Biochemist: This site on PurQ, a subunit of phosphoribosylformylglycinamidine synthase, mixes acidic and basic side chains with exposed hydrophobic patches. How does a minibinder cover the greasy parts while satisfying the charges?

The target sequence is MTARIGVVTFPGTLDDVDAARAARQVGAEVVSLWHADADLKGVDAVVVPGGFSYGDYLRAGAIARFAPVMDEVVAAADRGMPVLGICNGFQVLCEAGLLPGALTRNVGLHFICRDVWLRVASTSTAWTSRFEPDADLLVPLKSGEGRYVAPEKVLDELEGEGRVVFRYHDNVNGSLRDIAGICSANGRVVGLMPHPEHAIEALTGPSDDGLGLFYSALDAVLTG

The starting binder is MSPIRARIEEEPNRTIYDLEGEEEDIYQLLRQLRQANQRLSDEDVDGYYEWSLEDLSDPRMRLKLFAFGDVEEAEEVFEEFGVEIEE

The predicted pose of the binder on its target:
Amino acid sequence: MTARIGVVTFPGTLDDVDAARAARQVGAEVVSLWHADADLKGVDAVVVPGGFSYGDYLRAGAIARFAPVMDEVVAAADRGMPVLGICNGFQVLCEAGLLPGALTRNVGLHFICRDVWLRVASTSTAWTSRFEPDADLLVPLKSGEGRYVAPEKVLDELEGEGRVVFRYHDNVNGSLRDIAGICSANGRVVGLMPHPEHAIEALTGPSDDGLGLFYSALDAVLTG
Amino acid sequence: MSPIRARIEEEPNRTIYDLEGEEEDIYQLLRQLRQANQRLSDEDVDGYYEWSLEDLSDPRMRLKLFAFGDVEEAEEVFEEFGVEIEE
Repeated sequence: MTARIGVVTFPGTLDDVDAARAARQVGAEVVSLWHADADLKGVDAVVVPGGFSYGDYLRAGAIARFAPVMDEVVAAADRGMPVLGICNGFQVLCEAGLLPGALTRNVGLHFICRDVWLRVASTSTAWTSRFEPDADLLVPLKSGEGRYVAPEKVLDELEGEGRVVFRYHDNVNGSLRDIAGICSANGRVVGLMPHPEHAIEALTGPSDDGLGLFYSALDAVLTG
Repeated sequence: MSPIRARIEEEPNRTIYDLEGEEEDIYQLLRQLRQANQRLSDEDVDGYYEWSLEDLSDPRMRLKLFAFGDVEEAEEVFEEFGVEIEE
């Protein structure tokens, strides 16, 4: 059985082809999920990519939240389907209520585009089961509004429930508690600001460390 | 060996370079542009590149490069790699 990973495409999305490349590299069948279609086409997991440059900020994610496809993604996530939101996709998942908190302007008020080191803080999610605890990943960060924020009580809940999934080694954007990515309560929805789909082979990216998220998703699909 | 070919699209706030070439040449060009991003960020220059990669037919690839702000380094890299601009 071949896992079918849906990649959501919005008008002007750039990273959807990169997410598709990553999914194919781990052996999945890729299904394009057009934003205006309320149909997931029987996929087993969904990736919501980012794609706008410094325009990744709140407005783009808020508009994308209302796309017809996102109603189906929310419903599928509620039924336990693995969902990954990358960059703008993370923002969309927060706007949709699948993940808590928000992304806001970087603390330095400028766009950041560099490779960053992440630490895997939880391997108990559908998207991180293939990593060793405390694994270090080198992946690109490219955003102007990548600062994760949430009320203190929400941050305490995330910590106490083991829902911080990735942390920055060197916190370049001011994200609270160094949070680079989080998960839902059942661990099947993950959002992160850096781009694992651009870290799938050393010749085109800083590493291949991003493949582990996609391999993890295959495992989650096969066991579910 | 066929050179990397580029189409250029100007938009108000960015330049789009739609490059097509062989895998190895695209990889090396992208590596240089990624290094340029690092330098621009280190120097706090108001400019950067974004990119996406698409496999075409082996060994052909498409690199869409999005240049924001003052990033004249792309043209220097293009010249080094013999990129041919198409109109």

Structural biologist: It begins with its first helix and its third and fourth strands against the site. Every structure and outcome here is computed, not measured.

Biochemist: How does the binder mutant Phe68→Leu stack up against the starting baseline?

Structural biologist: Roughly level, by prediction. On strand 4, phenylalanine rests against the target's Tyr54, whereas leucine finds no steady partner. The binder's Tyr48 picks up target Cys113. The aromatic contact seems dispensable, and the baseline stays.

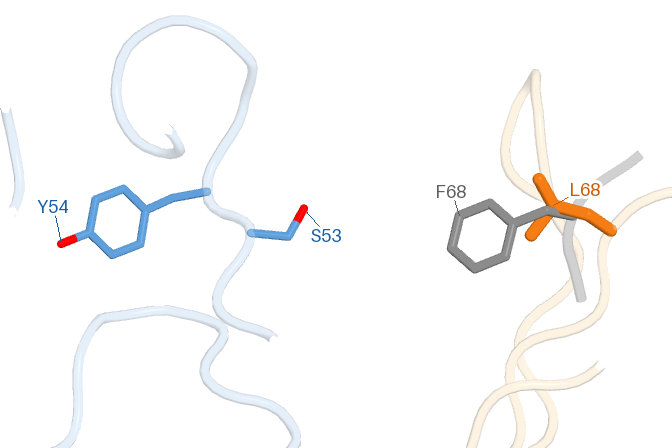
Phe68→Leu near target Ser53 and Tyr54, with the old side chain gray, the new one orange and target residues blue. Here and below, any dashes link polar atoms that lie close in one sampled model; the discussion ignores those that don't recur across predictions.

Biochemist: Is Asp44→Leu worth synthesizing for tighter binding?

Structural biologist: Probably not; predicted binding is unchanged. This loop aspartate grazes the target's His110. Leucine makes fuller contact, apparently without benefit, and is not kept.

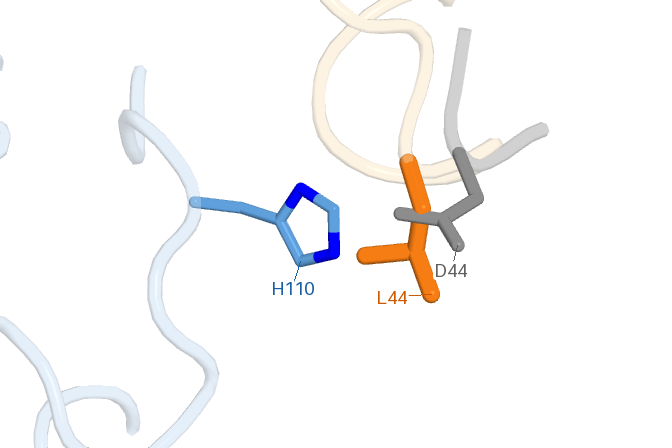
Asp44→Leu beside target His110.

Biochemist: Is Arg31→Gln a stronger binder?

Structural biologist: No, it is expected to bind about as well. Both side chains, on helix 1, merely brush target Ala202 and Leu203, so the charge probably contributes little. Arginine stays.

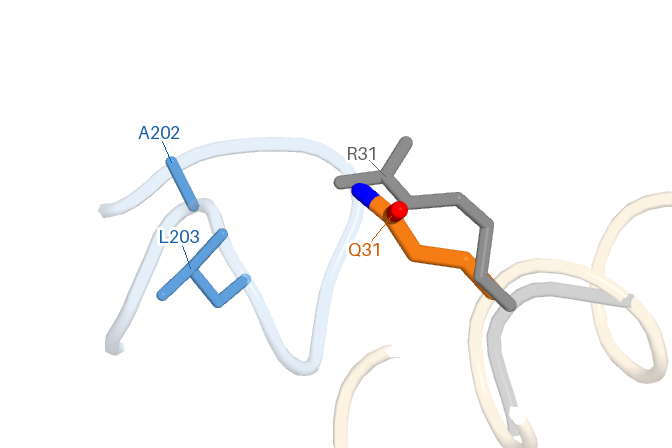
Arg31→Gln near target Ala202 and Leu203.

Biochemist: Does Asp44→Glu gain or lose affinity?

Structural biologist: Neither, in the model. The longer acid lies against target His110 more fully than aspartate, but the baseline stands.

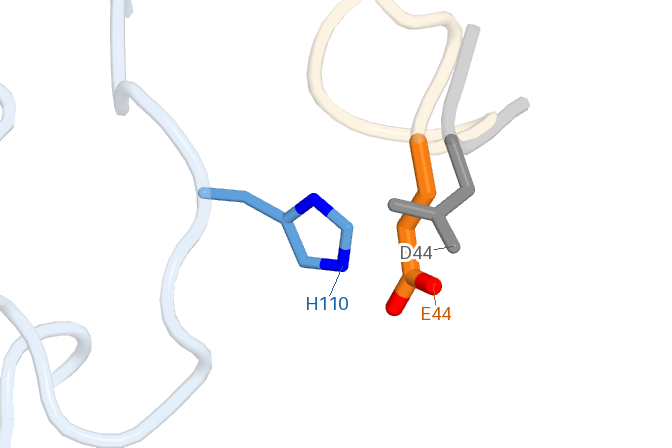
Asp44→Glu beside target His110.

Biochemist: How does Asp44→Ala compare?

Structural biologist: About level again, as computed, and not kept. Even alanine settles against target His110. With acidic, large hydrophobic and small side chains faring alike, this loop position looks permissive.

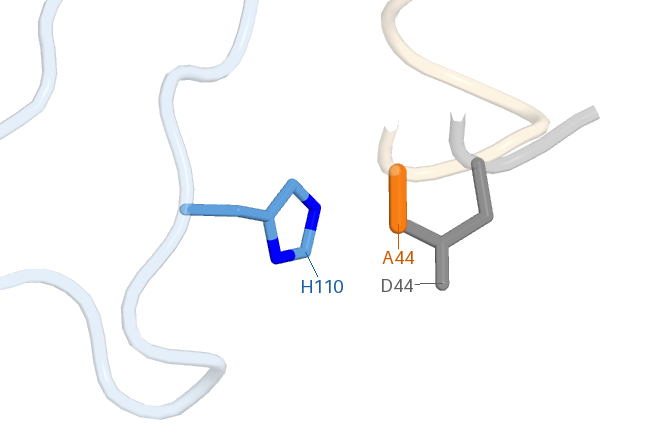
Asp44→Ala beside target His110.

Biochemist: Would Arg34→Pro/Asp55→Gly be worth making?

Structural biologist: No, it is predicted to bind far worse. In the baseline, Arg34 on helix 1 forms a salt bridge with target Asp115 and touches Gly205, while Asp55 on strand 3 pairs with target Arg21. The mutant cannot be placed reliably. It removes both charges, and proline may disrupt the helix, but I cannot divide the blame. Both substitutions are dropped.

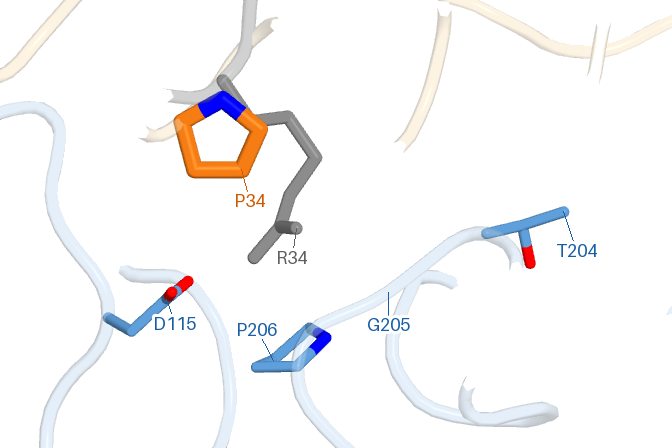
Arg34→Pro, laid onto the baseline's pose, near target Asp115, Thr204, Gly205 and Pro206.

Biochemist: Does Tyr27→Arg/Asp44→Leu bind more strongly?

Structural biologist: No, about equally in the prediction, so neither is kept. Tyr27 on helix 1 hydrogen-bonds to target Glu201 and lies against Leu203 and Thr204; arginine retains only Leu203. Leu44 again meets target His110, and binder Tyr48 gains Cys113. Strand 3 loses its packing against target His198, its backbone hydrogen bond to Asp18 and its salt bridge to Arg21. Those losses make the level result hard to explain.

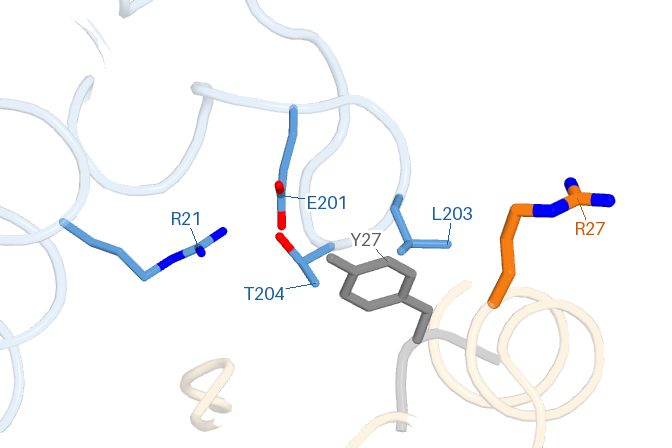
Tyr27→Arg near target Arg21, Glu201, Leu203 and Thr204.

Biochemist: Tell me whether Phe68→Thr gains or loses affinity.

Structural biologist: It gains predicted affinity and becomes the baseline. Threonine gives up the contact with target Tyr54. Elsewhere, binder Ser41 meets target Arg114 and Tyr48 meets Cys113, while binder Trp51 loosens from His198. Leucine also lost Tyr54, with no gain, so that loss is not a sufficient reason. Threonine's small, polar, strand-favoring side chain may suit the position, but the contacts don't settle it.

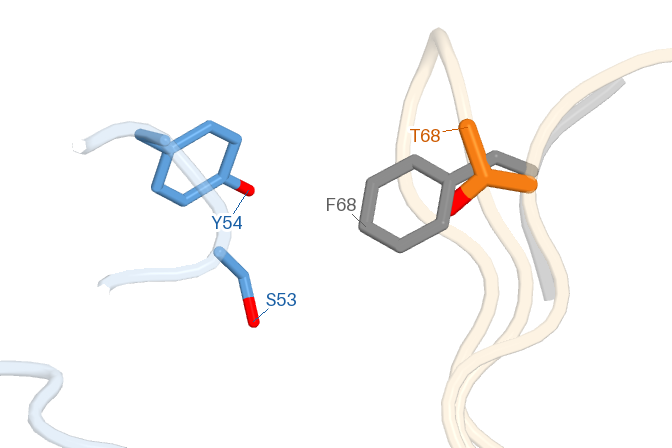
Phe68→Thr near target Ser53 and Tyr54.

Biochemist: Where does Trp51→His stand against that baseline?

Structural biologist: Ahead, by prediction, and it is carried forward. On strand 3, tryptophan now only skims target Leu14, Asp15, Asp18, Lys142 and His198. Histidine both nestles against His198 and hydrogen-bonds to it, though binder Ser41 loses its packing with target Arg114. I infer that the smaller, more polar ring fits these largely charged surroundings better.

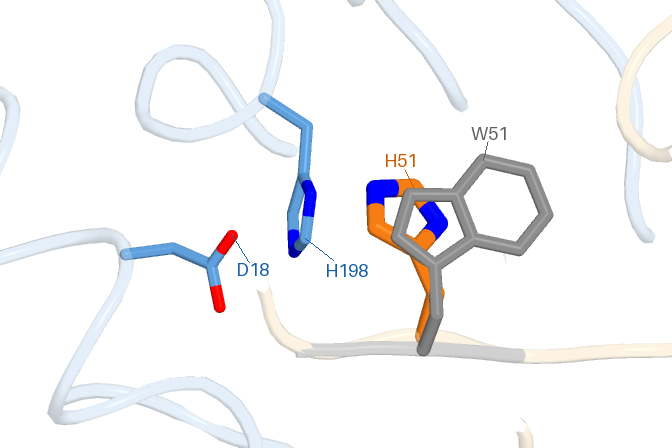
Trp51→His near target Asp18 and His198.

Biochemist: Is Tyr48→His worth synthesizing?

Structural biologist: Probably not; modelled binding hardly moves. Either ring on strand 3 covers target Phe111 and Cys113, suggesting that a flat side chain suffices. Binder Tyr27 regains its hydrogen bond to target Glu201, to no evident advantage. Tyr48 stays.

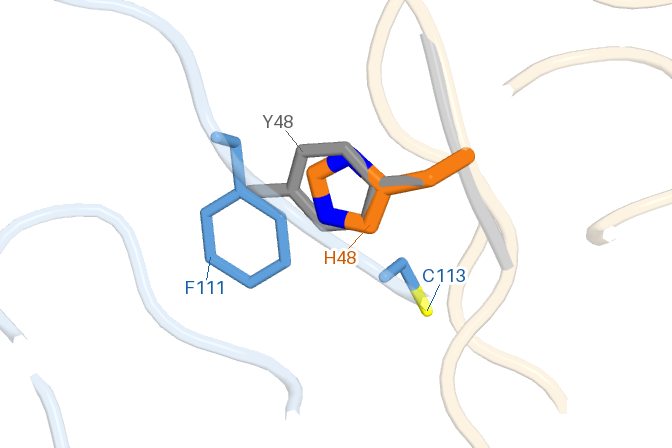
Tyr48→His against target Phe111 and Cys113.

Biochemist: Is Asp42→Asn/Leu53→Ala a stronger binder?

Structural biologist: No, it is predicted to be far weaker, and is discarded. On helix 1, Asp42's salt bridge to target Arg114 becomes a neutral hydrogen bond. On strand 3, Leu53 fits against target Arg21 and Thr204 and makes a backbone hydrogen bond to Asp18; alanine only grazes that area.

Binder His51 also loses target His198, Asp55 loosens from Arg21, and Glu50 approaches the like-charged Asp15. New hydrogen bonds from binder residues 44 and 46 to target His110 and Phe111 evidently don't compensate. Either substitution could be responsible.

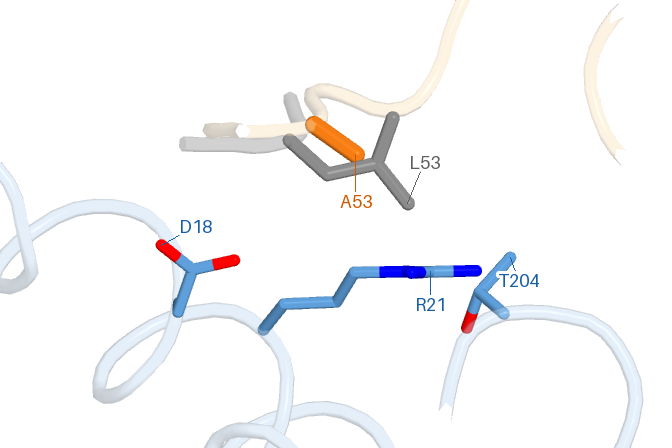
Leu53→Ala near target Asp18, Arg21 and Thr204.

Biochemist: Does Leu53→Ala/Glu54→Asp gain or lose affinity?

Structural biologist: It loses heavily in the prediction and is set aside. No dependable binding arrangement emerges. Binder Glu54, next along strand 3, only brushes target Arg21 in the baseline, which makes the loss of leucine's bulk the likelier cause. Both alanine mutants fare badly, but neither isolates it.

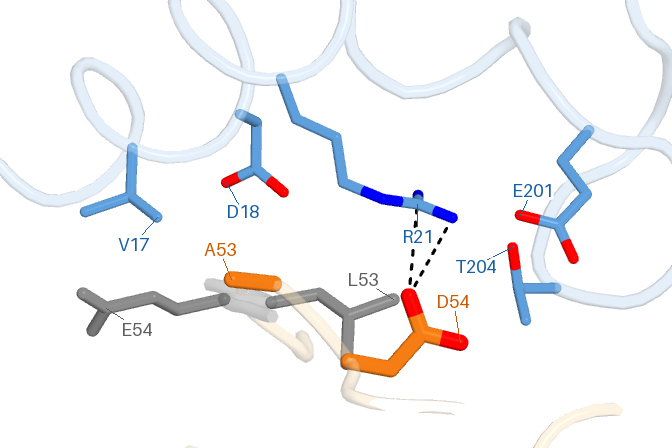
Leu53→Ala/Glu54→Asp near target Val17, Asp18, Arg21, Glu201 and Thr204.

Biochemist: How does Arg34→Tyr stack up?

Structural biologist: Far behind, as computed, so arginine stays. Tyrosine still touches target Pro206 and hydrogen-bonds to Asp115, but the salt bridge and the Gly205 contact disappear. Binder Tyr48 loses target Cys113, while Tyr27 regains its bond to Glu201. This single substitution suggests that a neutral hydrogen bond cannot replace the charge pair, consistent with the proline mutant.

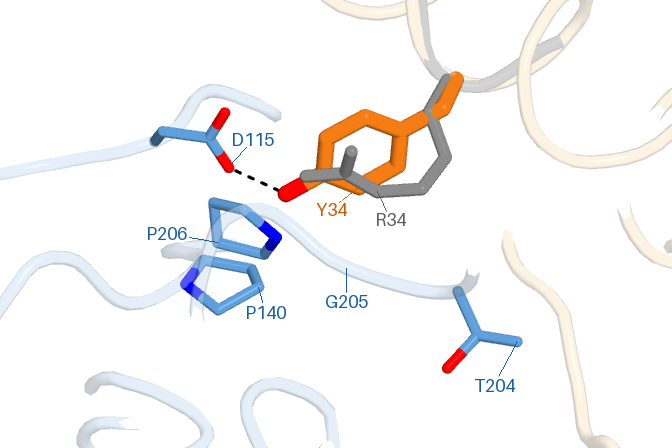
Arg34→Tyr near target Asp115, Pro140, Thr204, Gly205 and Pro206.

Biochemist: Should I consider making Ser41→Tyr/Phe66→Ile?

Structural biologist: Yes, it is predicted to bind better, and both substitutions enter the baseline. On helix 1, serine's hydrogen bond to target Arg114 gives way to tyrosine lying against that residue, plausibly because a ring offers arginine a broad surface. On strand 4, isoleucine keeps phenylalanine's contact with target Leu14, and binder Lys64 joins in. Binder Glu50 loses packing with target Lys142. Neither substitution can claim the gain alone.

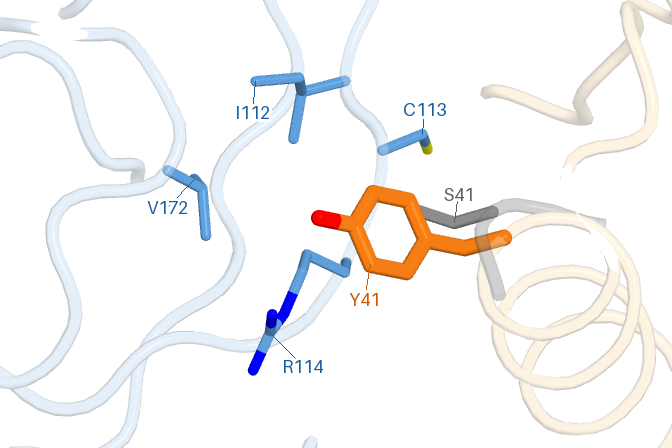
Ser41→Tyr near target Ile112, Cys113, Arg114 and Val172.

Biochemist: Is Tyr49→Phe/Leu53→Val any stronger?

Structural biologist: No, it is expected to be weaker, and is not kept. Both positions are on strand 3. Either ring at 49 just skims target Cys113, and valine preserves leucine's contacts with target Asp18, Arg21 and Thr204. However, binder His51 loses its hold on target His198, although Glu50 regains packing with Lys142. Shorter valine might shift the strand, but the missing hydroxyl at 49 could also matter.

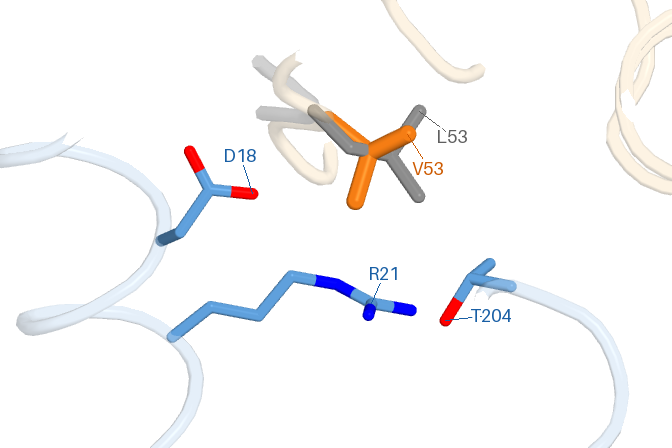
Leu53→Val near target Asp18, Arg21 and Thr204.

Biochemist: Does Tyr27→Lys/Val71→Ile gain or lose affinity?

Structural biologist: It gains, by prediction, and both are kept. Lysine preserves tyrosine's contacts with target Leu203 and Thr204 and adds a salt bridge to Glu201, despite sitting near the positive Arg21. Binder Arg31 also settles against Leu203. Loop position 71 has no steady target contact before or after.

The salt bridge is an appealing explanation, though the isoleucine could act through the fold. Arginine at 27, in an earlier baseline, formed no such bridge and brought no gain, so positive charge alone seems insufficient.

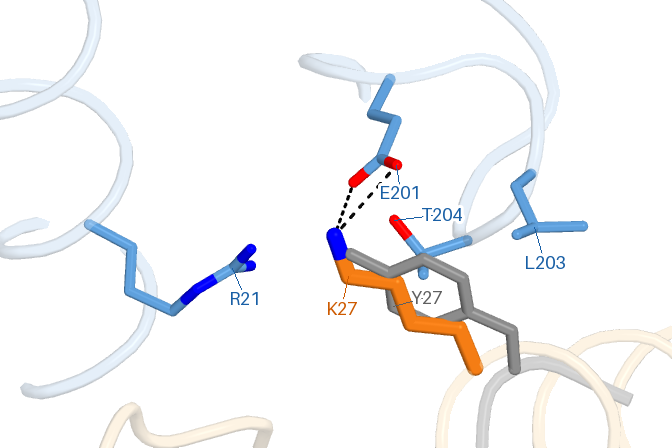
Tyr27→Lys near target Arg21, Glu201, Leu203 and Thr204.

Biochemist: Which design is best overall?

Structural biologist: That one, carrying Tyr27→Lys/Ser41→Tyr/Trp51→His/Phe66→Ile/Phe68→Thr/Val71→Ile. It is predicted to bind far better than the start, with a confidently modelled interface.

Its sequence is MSPIRARIEEEPNRTIYDLEGEEEDIKQLLRQLRQANQRLYDEDVDGYYEHSLEDLSDPRMRLKLIATGDIEEAEEVFEEFGVEIEE

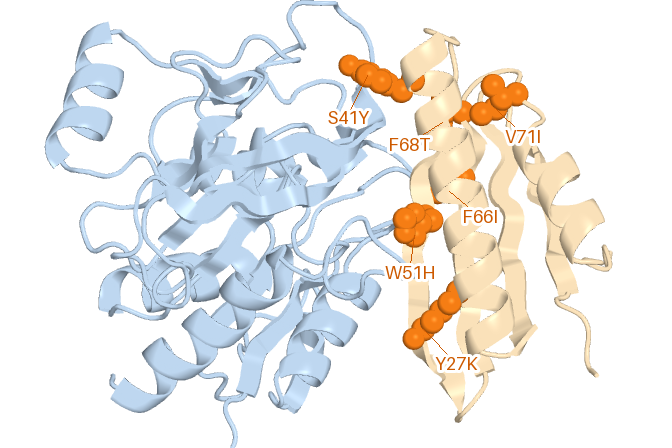
The final complex, with the target pale blue, the binder pale orange and side chains that differ from the start as orange spheres.

Biochemist: So what does this target want from a binder?

Structural biologist: The predictions favor matched charges alongside close packing. On helix 1, they favor arginine at 34 for target Asp115 most clearly. Lysine at 27 for target Glu201 and tyrosine at 41 against Arg114 look useful, though each arrived with a second substitution.

On strand 3, they favor histidine at 51 for target His198, leucine at 53 against Arg21 and Thr204, and a ring at 48 over Phe111 and Cys113. Acids at 50 and 55 pair with target Lys142 and Arg21, though neither is tested alone. On strand 4, a hydrophobic residue at 66 covers target Leu14, and threonine is preferred at 68. Binder positions 31 and 44 tolerate the changes tried.

The predictions argue against giving up Arg34 and, less directly, against shrinking Leu53 or breaking the hydrogen bond between binder His51 and target His198.